# Designing a Minibinder Against Bacterial Phenylalanine–tRNA Ligase

The target is phenylalanine–tRNA ligase from bacteria, the enzyme that attaches phenylalanine to its matching tRNA. The sequence used here may be only one domain of it.

Target sequence: MFHQLEGLVVDEHCTFANLKGLLQNFLNLFFEKEIPLRFRPGYFPFTEPSAEVDIKYNDKWLEVLGCGMVHPNVLRTVNIDPEKYTGFAFGIGLERLAMLRYGIHDTRMMFENDVRFLEQF

The binder is a minibinder of 80 residues.

Starting design: RRPFPDLKLRIRGKETAEERLRIRRLKRRLARADRGNVRFRLEREDDEDGGVERRIYAYAEDGDDEELVDLLRFFARFLR

The target site combines an exposed strand, running from F2 to D11, with a greasy helical surface built from L22, F26, L29 and F30. A second helix adds L94, L97 and A98, and charged or polar residues such as E6, E95 and Y102 are scattered among them.

The starting design meets this site with two main elements. Its first strand pairs with the target's strand through backbone hydrogen bonds at D6, K8, R10 and R12. Its second helix, with the loop that follows, covers the greasy surface.

Everything here is computed: a structure prediction model scores each interface, and that score, not a lab measurement, decides each verdict. Whether any of these designs really binds is unknown. Each design below is compared with the template, the best design so far.

## V69I, R73V and R77N

All three mutations sit on the binder's second helix. In the starting design, V69 touches the target's F26, L29 and F30. R73 hydrogen-bonds to the backbone of L29 and F30 and forms a salt bridge with E32, but also sits near the like-charged R101. R77 only grazes Y102.

Together, the mutations are predicted to be strongly advantageous, and this design becomes the template. The binder shifts on the target. I69 now touches L22, N25 and F26, V73 rests against F26, and N77 contacts F30 and hydrogen-bonds to Y102. A likely reason is that less charge and more nonpolar surface suit this greasy helix, though the three contributions can't be separated.

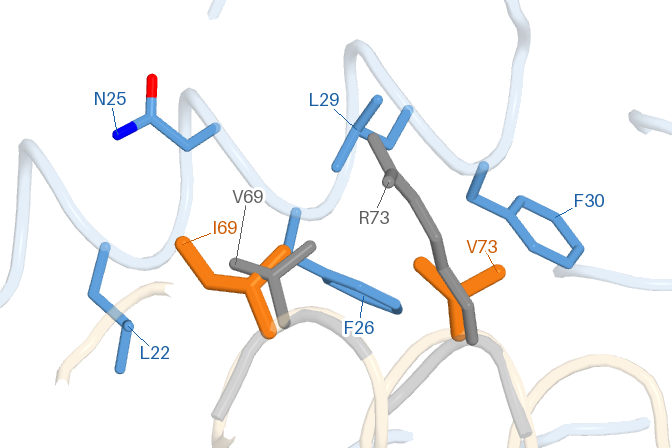
V69I and R73V beside target residues L22, N25, F26, L29 and F30, with old side chains in gray, new ones in orange and the target in blue. The close-ups each come from a single predicted structure, whose polar contacts are dashed; the text counts only contacts that most of the models share.

## K14R

K14 lies in the loop between the binder's first strand and first helix, where it makes only slight contact with the target's M1. The mutation swaps one positively charged side chain for another.

It is predicted to be tolerated, with essentially no change, and the template stays. R14 makes the same slight contact with M1, as might be expected when charge is kept at the fringe of an interface.

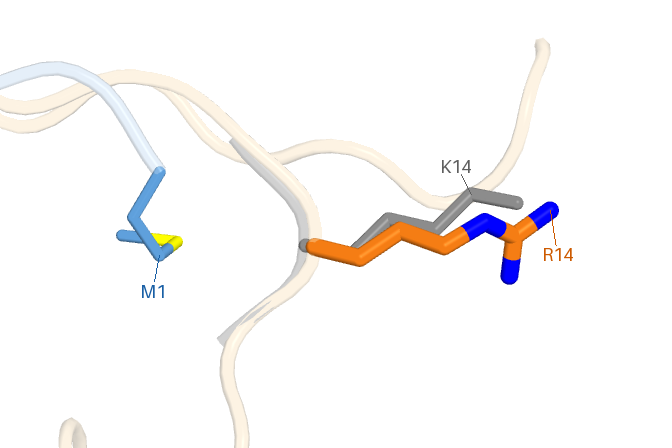
K14R beside target residue M1.

## L79E

L79 sits in the loop after the second helix, nestled against the target's H3, L94, E95 and A98. The mutation puts a negative charge there.

This design is less likely to bind, by the model, and the template is kept. E79 gains a hydrogen bond to H3 and still touches the same four residues, but its charge now lies close to that of E95. Repulsion, plus the cost of placing a charge against nonpolar neighbors, probably outweighs the new bond.

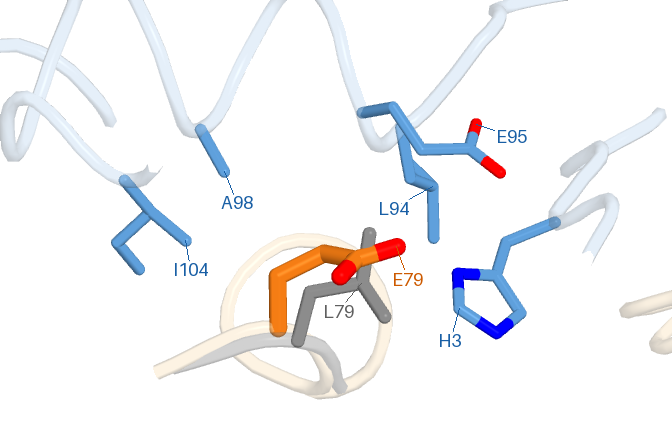
L79E beside target residues H3, L94, E95, A98 and I104.

## A17P

A17 is on the binder's first helix and has no steady contact with the target. Proline is often disruptive within a helix, so the question is whether any disturbance reaches the interface.

The mutation is predicted to be harmless, leaving the design level with the template, which is retained. P17 doesn't touch the target either, which fits the lack of effect.

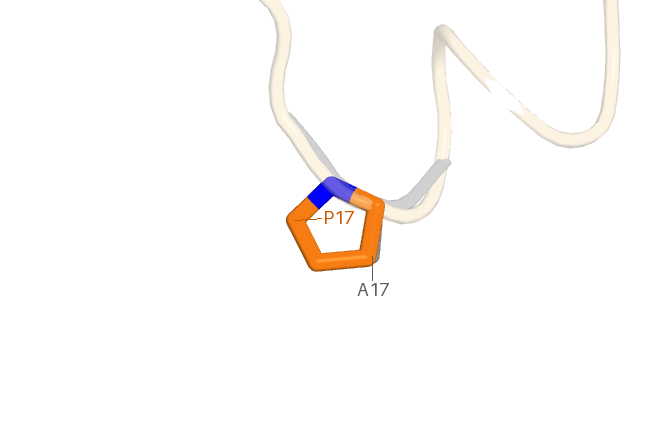
A17P, with no target residue close enough to be drawn.

## E15I, T16S and R80N

E15 and T16 belong to the loop before the first helix, and R80 is the binder's last residue. E15 touches the target's M1, T16 has no steady contact, and R80 lies against Y102.

The combination is predicted to be severely damaging, so the template remains. The model no longer settles on a reliable binding arrangement, which leaves no new contacts to interpret. The modest contacts of the old residues don't explain so large a drop, and no single mutation can be blamed.

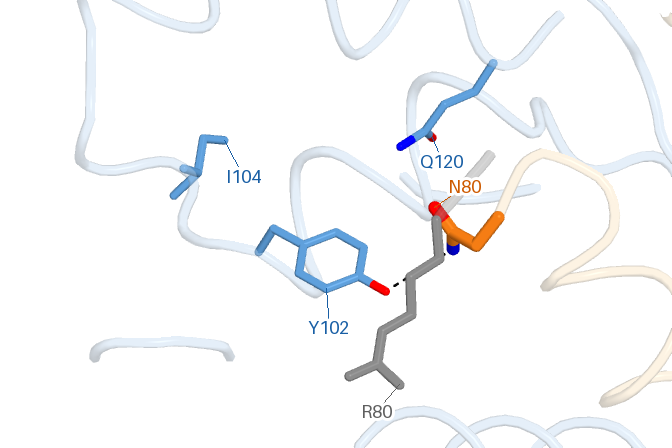
R80N beside target residues Y102, I104 and Q120.

## L9F, K14T and L72Y

L9, on the first strand, touches the target's L5. K14 barely reaches M1. L72, on the second helix, is more deeply involved, meeting L5, F26 and F90.

By the model, this design is far less likely to bind, and the template carries on. Again there is no dependable pose to read. One possibility is that tyrosine's added bulk and polar hydroxyl fit poorly among nonpolar residues, but L9F could matter just as much.

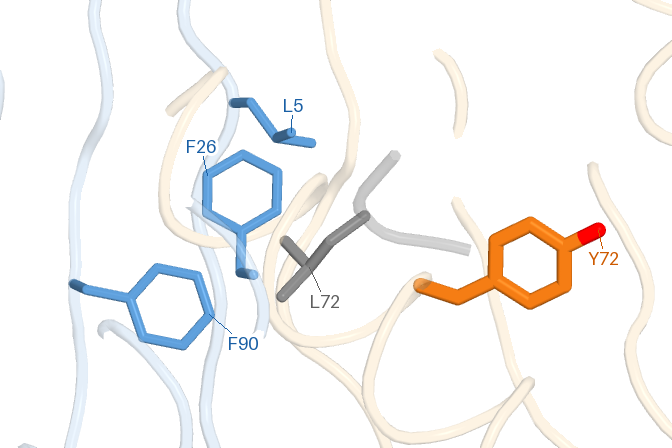
L72Y beside target residues L5, F26 and F90.

## P5L

P5 is on the binder's first strand, where it makes slight contact with the target's L8. The mutation replaces a compact, rigid ring with a longer, flexible nonpolar side chain.

The change is predicted to be helpful, by a clear margin, and the design with leucine becomes the new template. The binder's L5 lightly touches both L8 and V9 of the target. Nearby, P3 reaches D11 and Y85, and F4 gains a backbone hydrogen bond with V10, while the binder's L9 loses its contact with the target's L5. Leucine's larger nonpolar reach probably suits this stretch of the strand better.

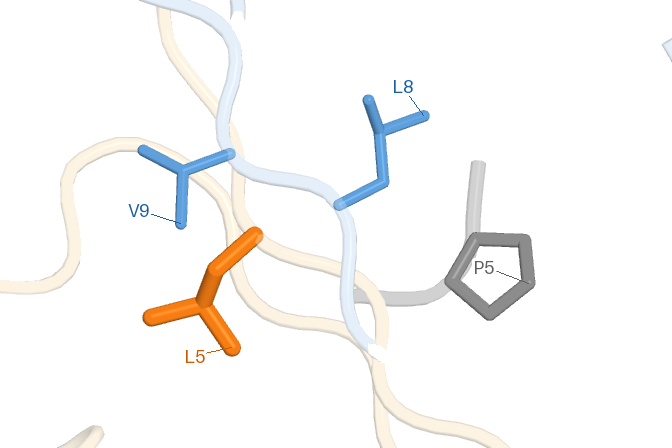
P5L beside target residues L8 and V9.

## F75M

F75, on the second helix, rests against the target's L5. Methionine is also nonpolar, but it is flexible and lacks the aromatic ring.

The model expects this mutation to be harmful, and the template is unchanged. M75 still touches L5, so the direct contact doesn't explain the loss. Elsewhere, P3 loses Y85, K8 loses a hydrogen bond to Q120, and I69 loses L22. The flat, rigid aromatic ring may simply fill this position better.

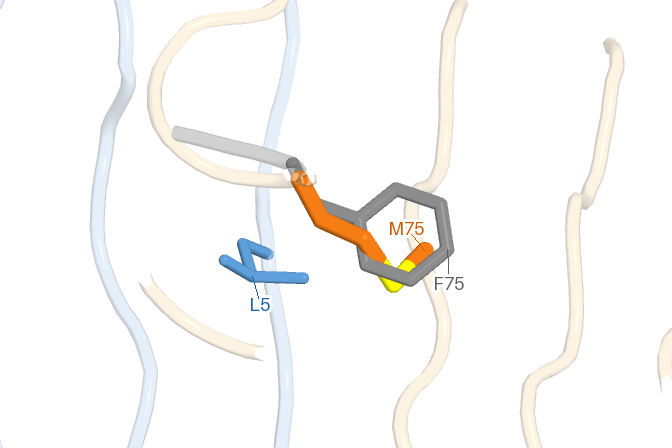
F75M beside target residue L5.

## R12E

R12 lies toward the end of the binder's first strand. It pairs with the target's F2 through the backbone and also packs against that residue. The mutation reverses its charge.

It is predicted to be tolerated, scoring about level with the template, which stays in place. E12 keeps both the backbone pairing and the contact with F2. That continuity likely explains why the charge matters little here.

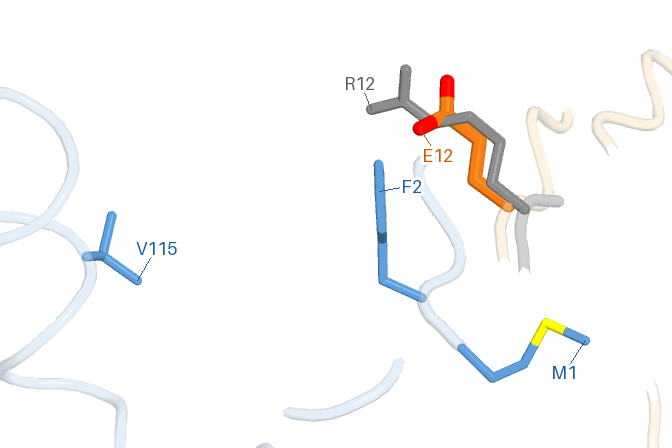
R12E beside target residues M1, F2 and V115.

## R1L, R10E and K14L

R1 touches the target's I80 and hydrogen-bonds to Y85 through its own backbone. R10, on the first strand, pairs with Q4 through the backbone and forms a salt bridge with E6. K14 again offers only slight contact with M1.

As a set, these mutations are predicted to be harmless, and the template is not replaced. L1 reaches both I80 and Y85, and L14 still grazes M1. E10 loses the salt bridge and now sits near the like-charged E6, yet its backbone pairing survives, which may soften the cost.

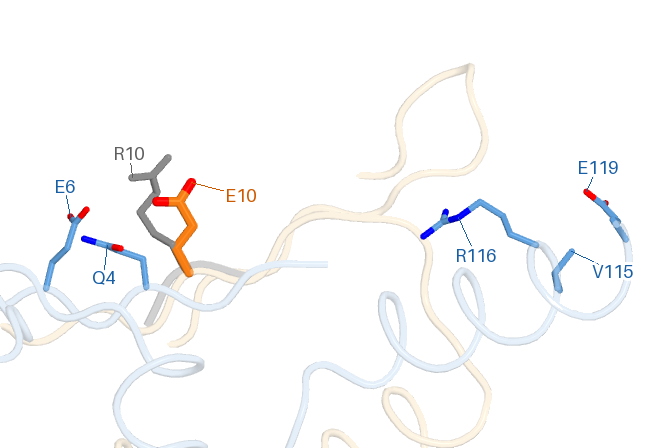
R10E beside target residues Q4, E6, V115, R116 and E119.

## I11Q, A76G and N77Y

I11, on the first strand, packs against the target's H3. On the second helix, A76 fits against F26 and F30, and N77 touches F30 and hydrogen-bonds to Y102.

This combination is predicted to be severely damaging, and the template holds. Q11 and Y77 actually keep or add contacts, with Q11 reaching M1 and Y77 hydrogen-bonding to the backbone of F30. G76, however, only brushes its surroundings. Losing alanine's small nonpolar side chain may weaken the fit, though the trio can't be untangled.

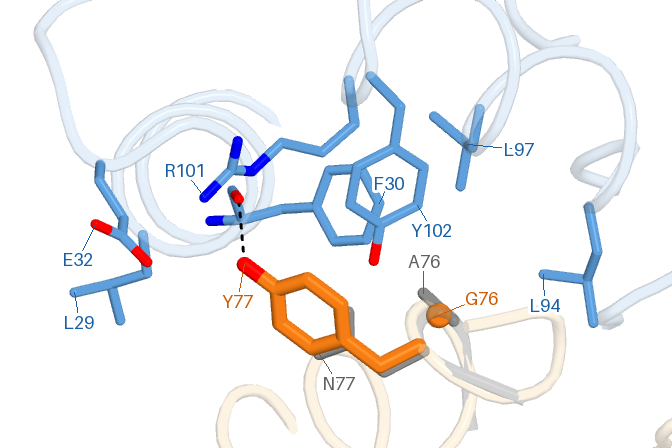
A76G and N77Y beside target residues L29, F30, E32, L94, L97, R101 and Y102.

## R1Q

R1 is tested here alone. At the start of the chain, it touches the target's I80 and hydrogen-bonds to Y85 through its backbone. Glutamine is shorter and uncharged.

The outcome is neutral: the mutation is predicted to be tolerated, and the template persists. Q1 barely meets Y85 and loses the other contacts, so this edge of the interface seems to contribute little to the predicted binding.

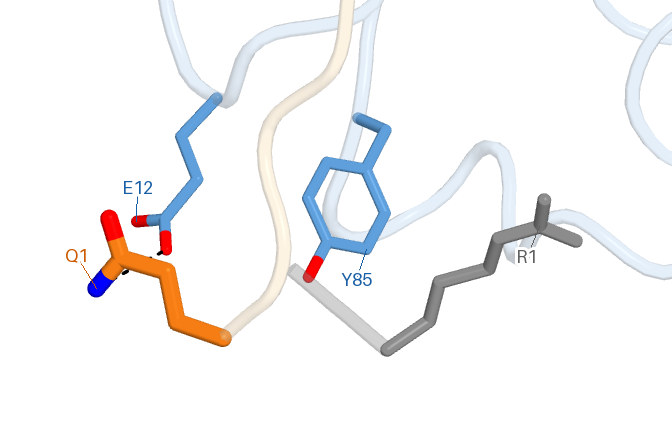
R1Q beside target residues E12 and Y85.

## D65L

D65 sits near the start of the second helix and touches the target's L22. The mutation trades a negative charge for a nonpolar side chain.

By the model, binding is about as likely as before, so the template stands. L65 contacts V9 instead of L22, while K8 loses its bond to Q120 and E15 its contact with M1. The gain in nonpolar character may be offset by these small losses.

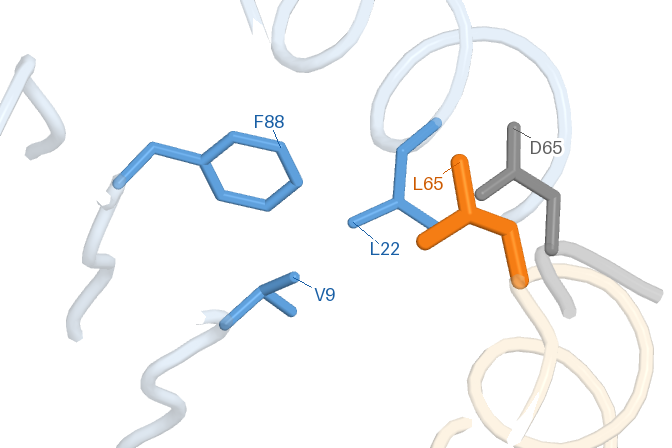
D65L beside target residues V9, L22 and F88.

## K8E

K8 is in the middle of the first strand. It pairs with the target's E6 through the backbone, forms a salt bridge with the same residue and hydrogen-bonds to Q120. The mutation places a negative charge opposite E6.

Even so, it is predicted to be tolerated, and the template is still the one to beat. E8 gives up the salt bridge and the Q120 bond but keeps its backbone pairing, and L9 gains contact with L94. The preserved pairing probably matters more than the side chain's charge.

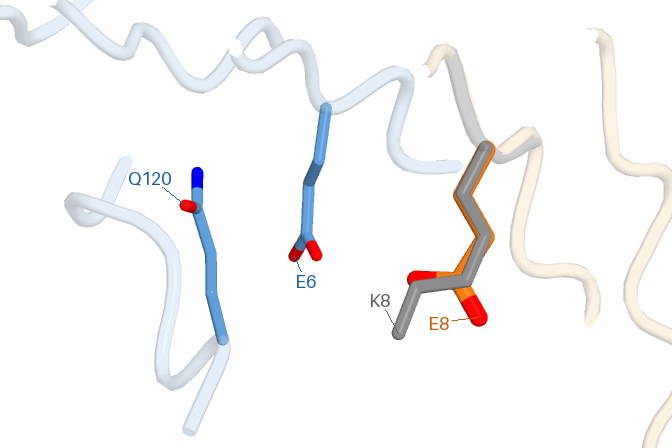
K8E beside target residues E6 and Q120.

## R1E, R10E and R80D

This design reverses three positive charges. R1 touches I80 and bonds to Y85 through its backbone, R10 pairs with Q4 and forms a salt bridge with E6, and R80 lies against Y102.

The set is predicted to be harmless overall, leaving the template as it was. E1 and E10 keep their backbone bonds, although E10 sits near the like-charged E6. D80 forms a salt bridge with R101, and this new attraction may help balance what is lost.

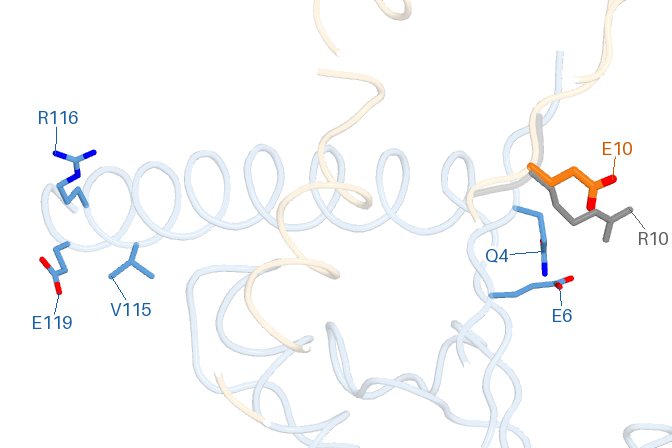
R10E beside target residues Q4, E6, V115, R116 and E119.

## F4K, L7Q and E19K

F4, on the first strand, packs against the target's L8, V10 and I80 and pairs with V10 through the backbone. L7 rests against F90. E19, on the first helix, touches M1 and H3 and hydrogen-bonds to H3.

Together, these mutations are predicted to be severely damaging, and the template survives. The model finds no trustworthy arrangement for the complex. Replacing two nonpolar strand residues with polar or charged ones is a plausible cause, but E19K may contribute too.

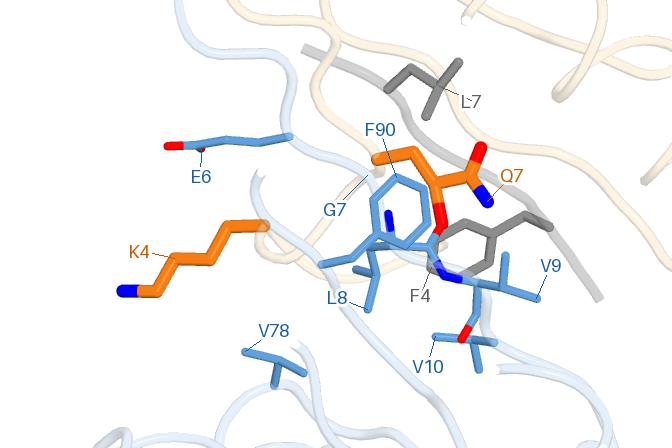
F4K and L7Q beside target residues E6, G7, L8, V9, V10, V78 and F90.

## The best design

The best design overall is the template that arose with P5L. It differs from the starting design by P5L, V69I, R73V and R77N, and is predicted to be far more likely to bind.

Final design: RRPFLDLKLRIRGKETAEERLRIRRLKRRLARADRGNVRFRLEREDDEDGGVERRIYAYAEDGDDEELIDLLVFFANFLR

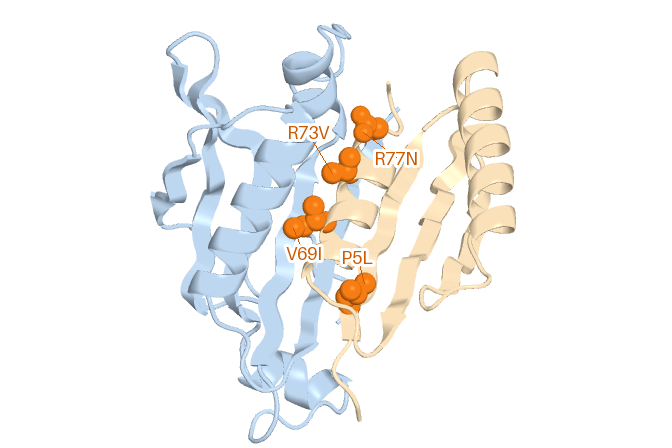
The whole final complex, with the target in pale blue, the binder in pale orange and the side chains that differ from the start as orange spheres.

## What this target wants from a binder

The predictions favor a strand that pairs with the target's exposed strand, alongside a helix that offers a nonpolar face to L22, F26, L29 and F30.

On the binder's strand, leucine is preferred to proline at position 5. F4 and L7 meet nonpolar residues, and the evidence favors keeping them so, though their replacements were only tested together with E19K. Positions 8 and 12 accept a reversed charge, as does position 10 within larger sets, apparently because backbone pairing persists.

On the second helix, the favored combination is isoleucine at 69, valine at 73 and asparagine at 77, with credit shared among them. Phenylalanine at 75 is preferred to methionine. Leucine at 72 and alanine at 76 look worth keeping, but their replacements were tested only in groups.

In the loop that follows, position 79 wants a nonpolar side chain and should avoid a negative charge near E95. The edges are more forgiving: position 1 accepts several side chains, and position 14 accepts arginine. Position 80 remains unsettled, since its two replacements came in sets with opposite fates.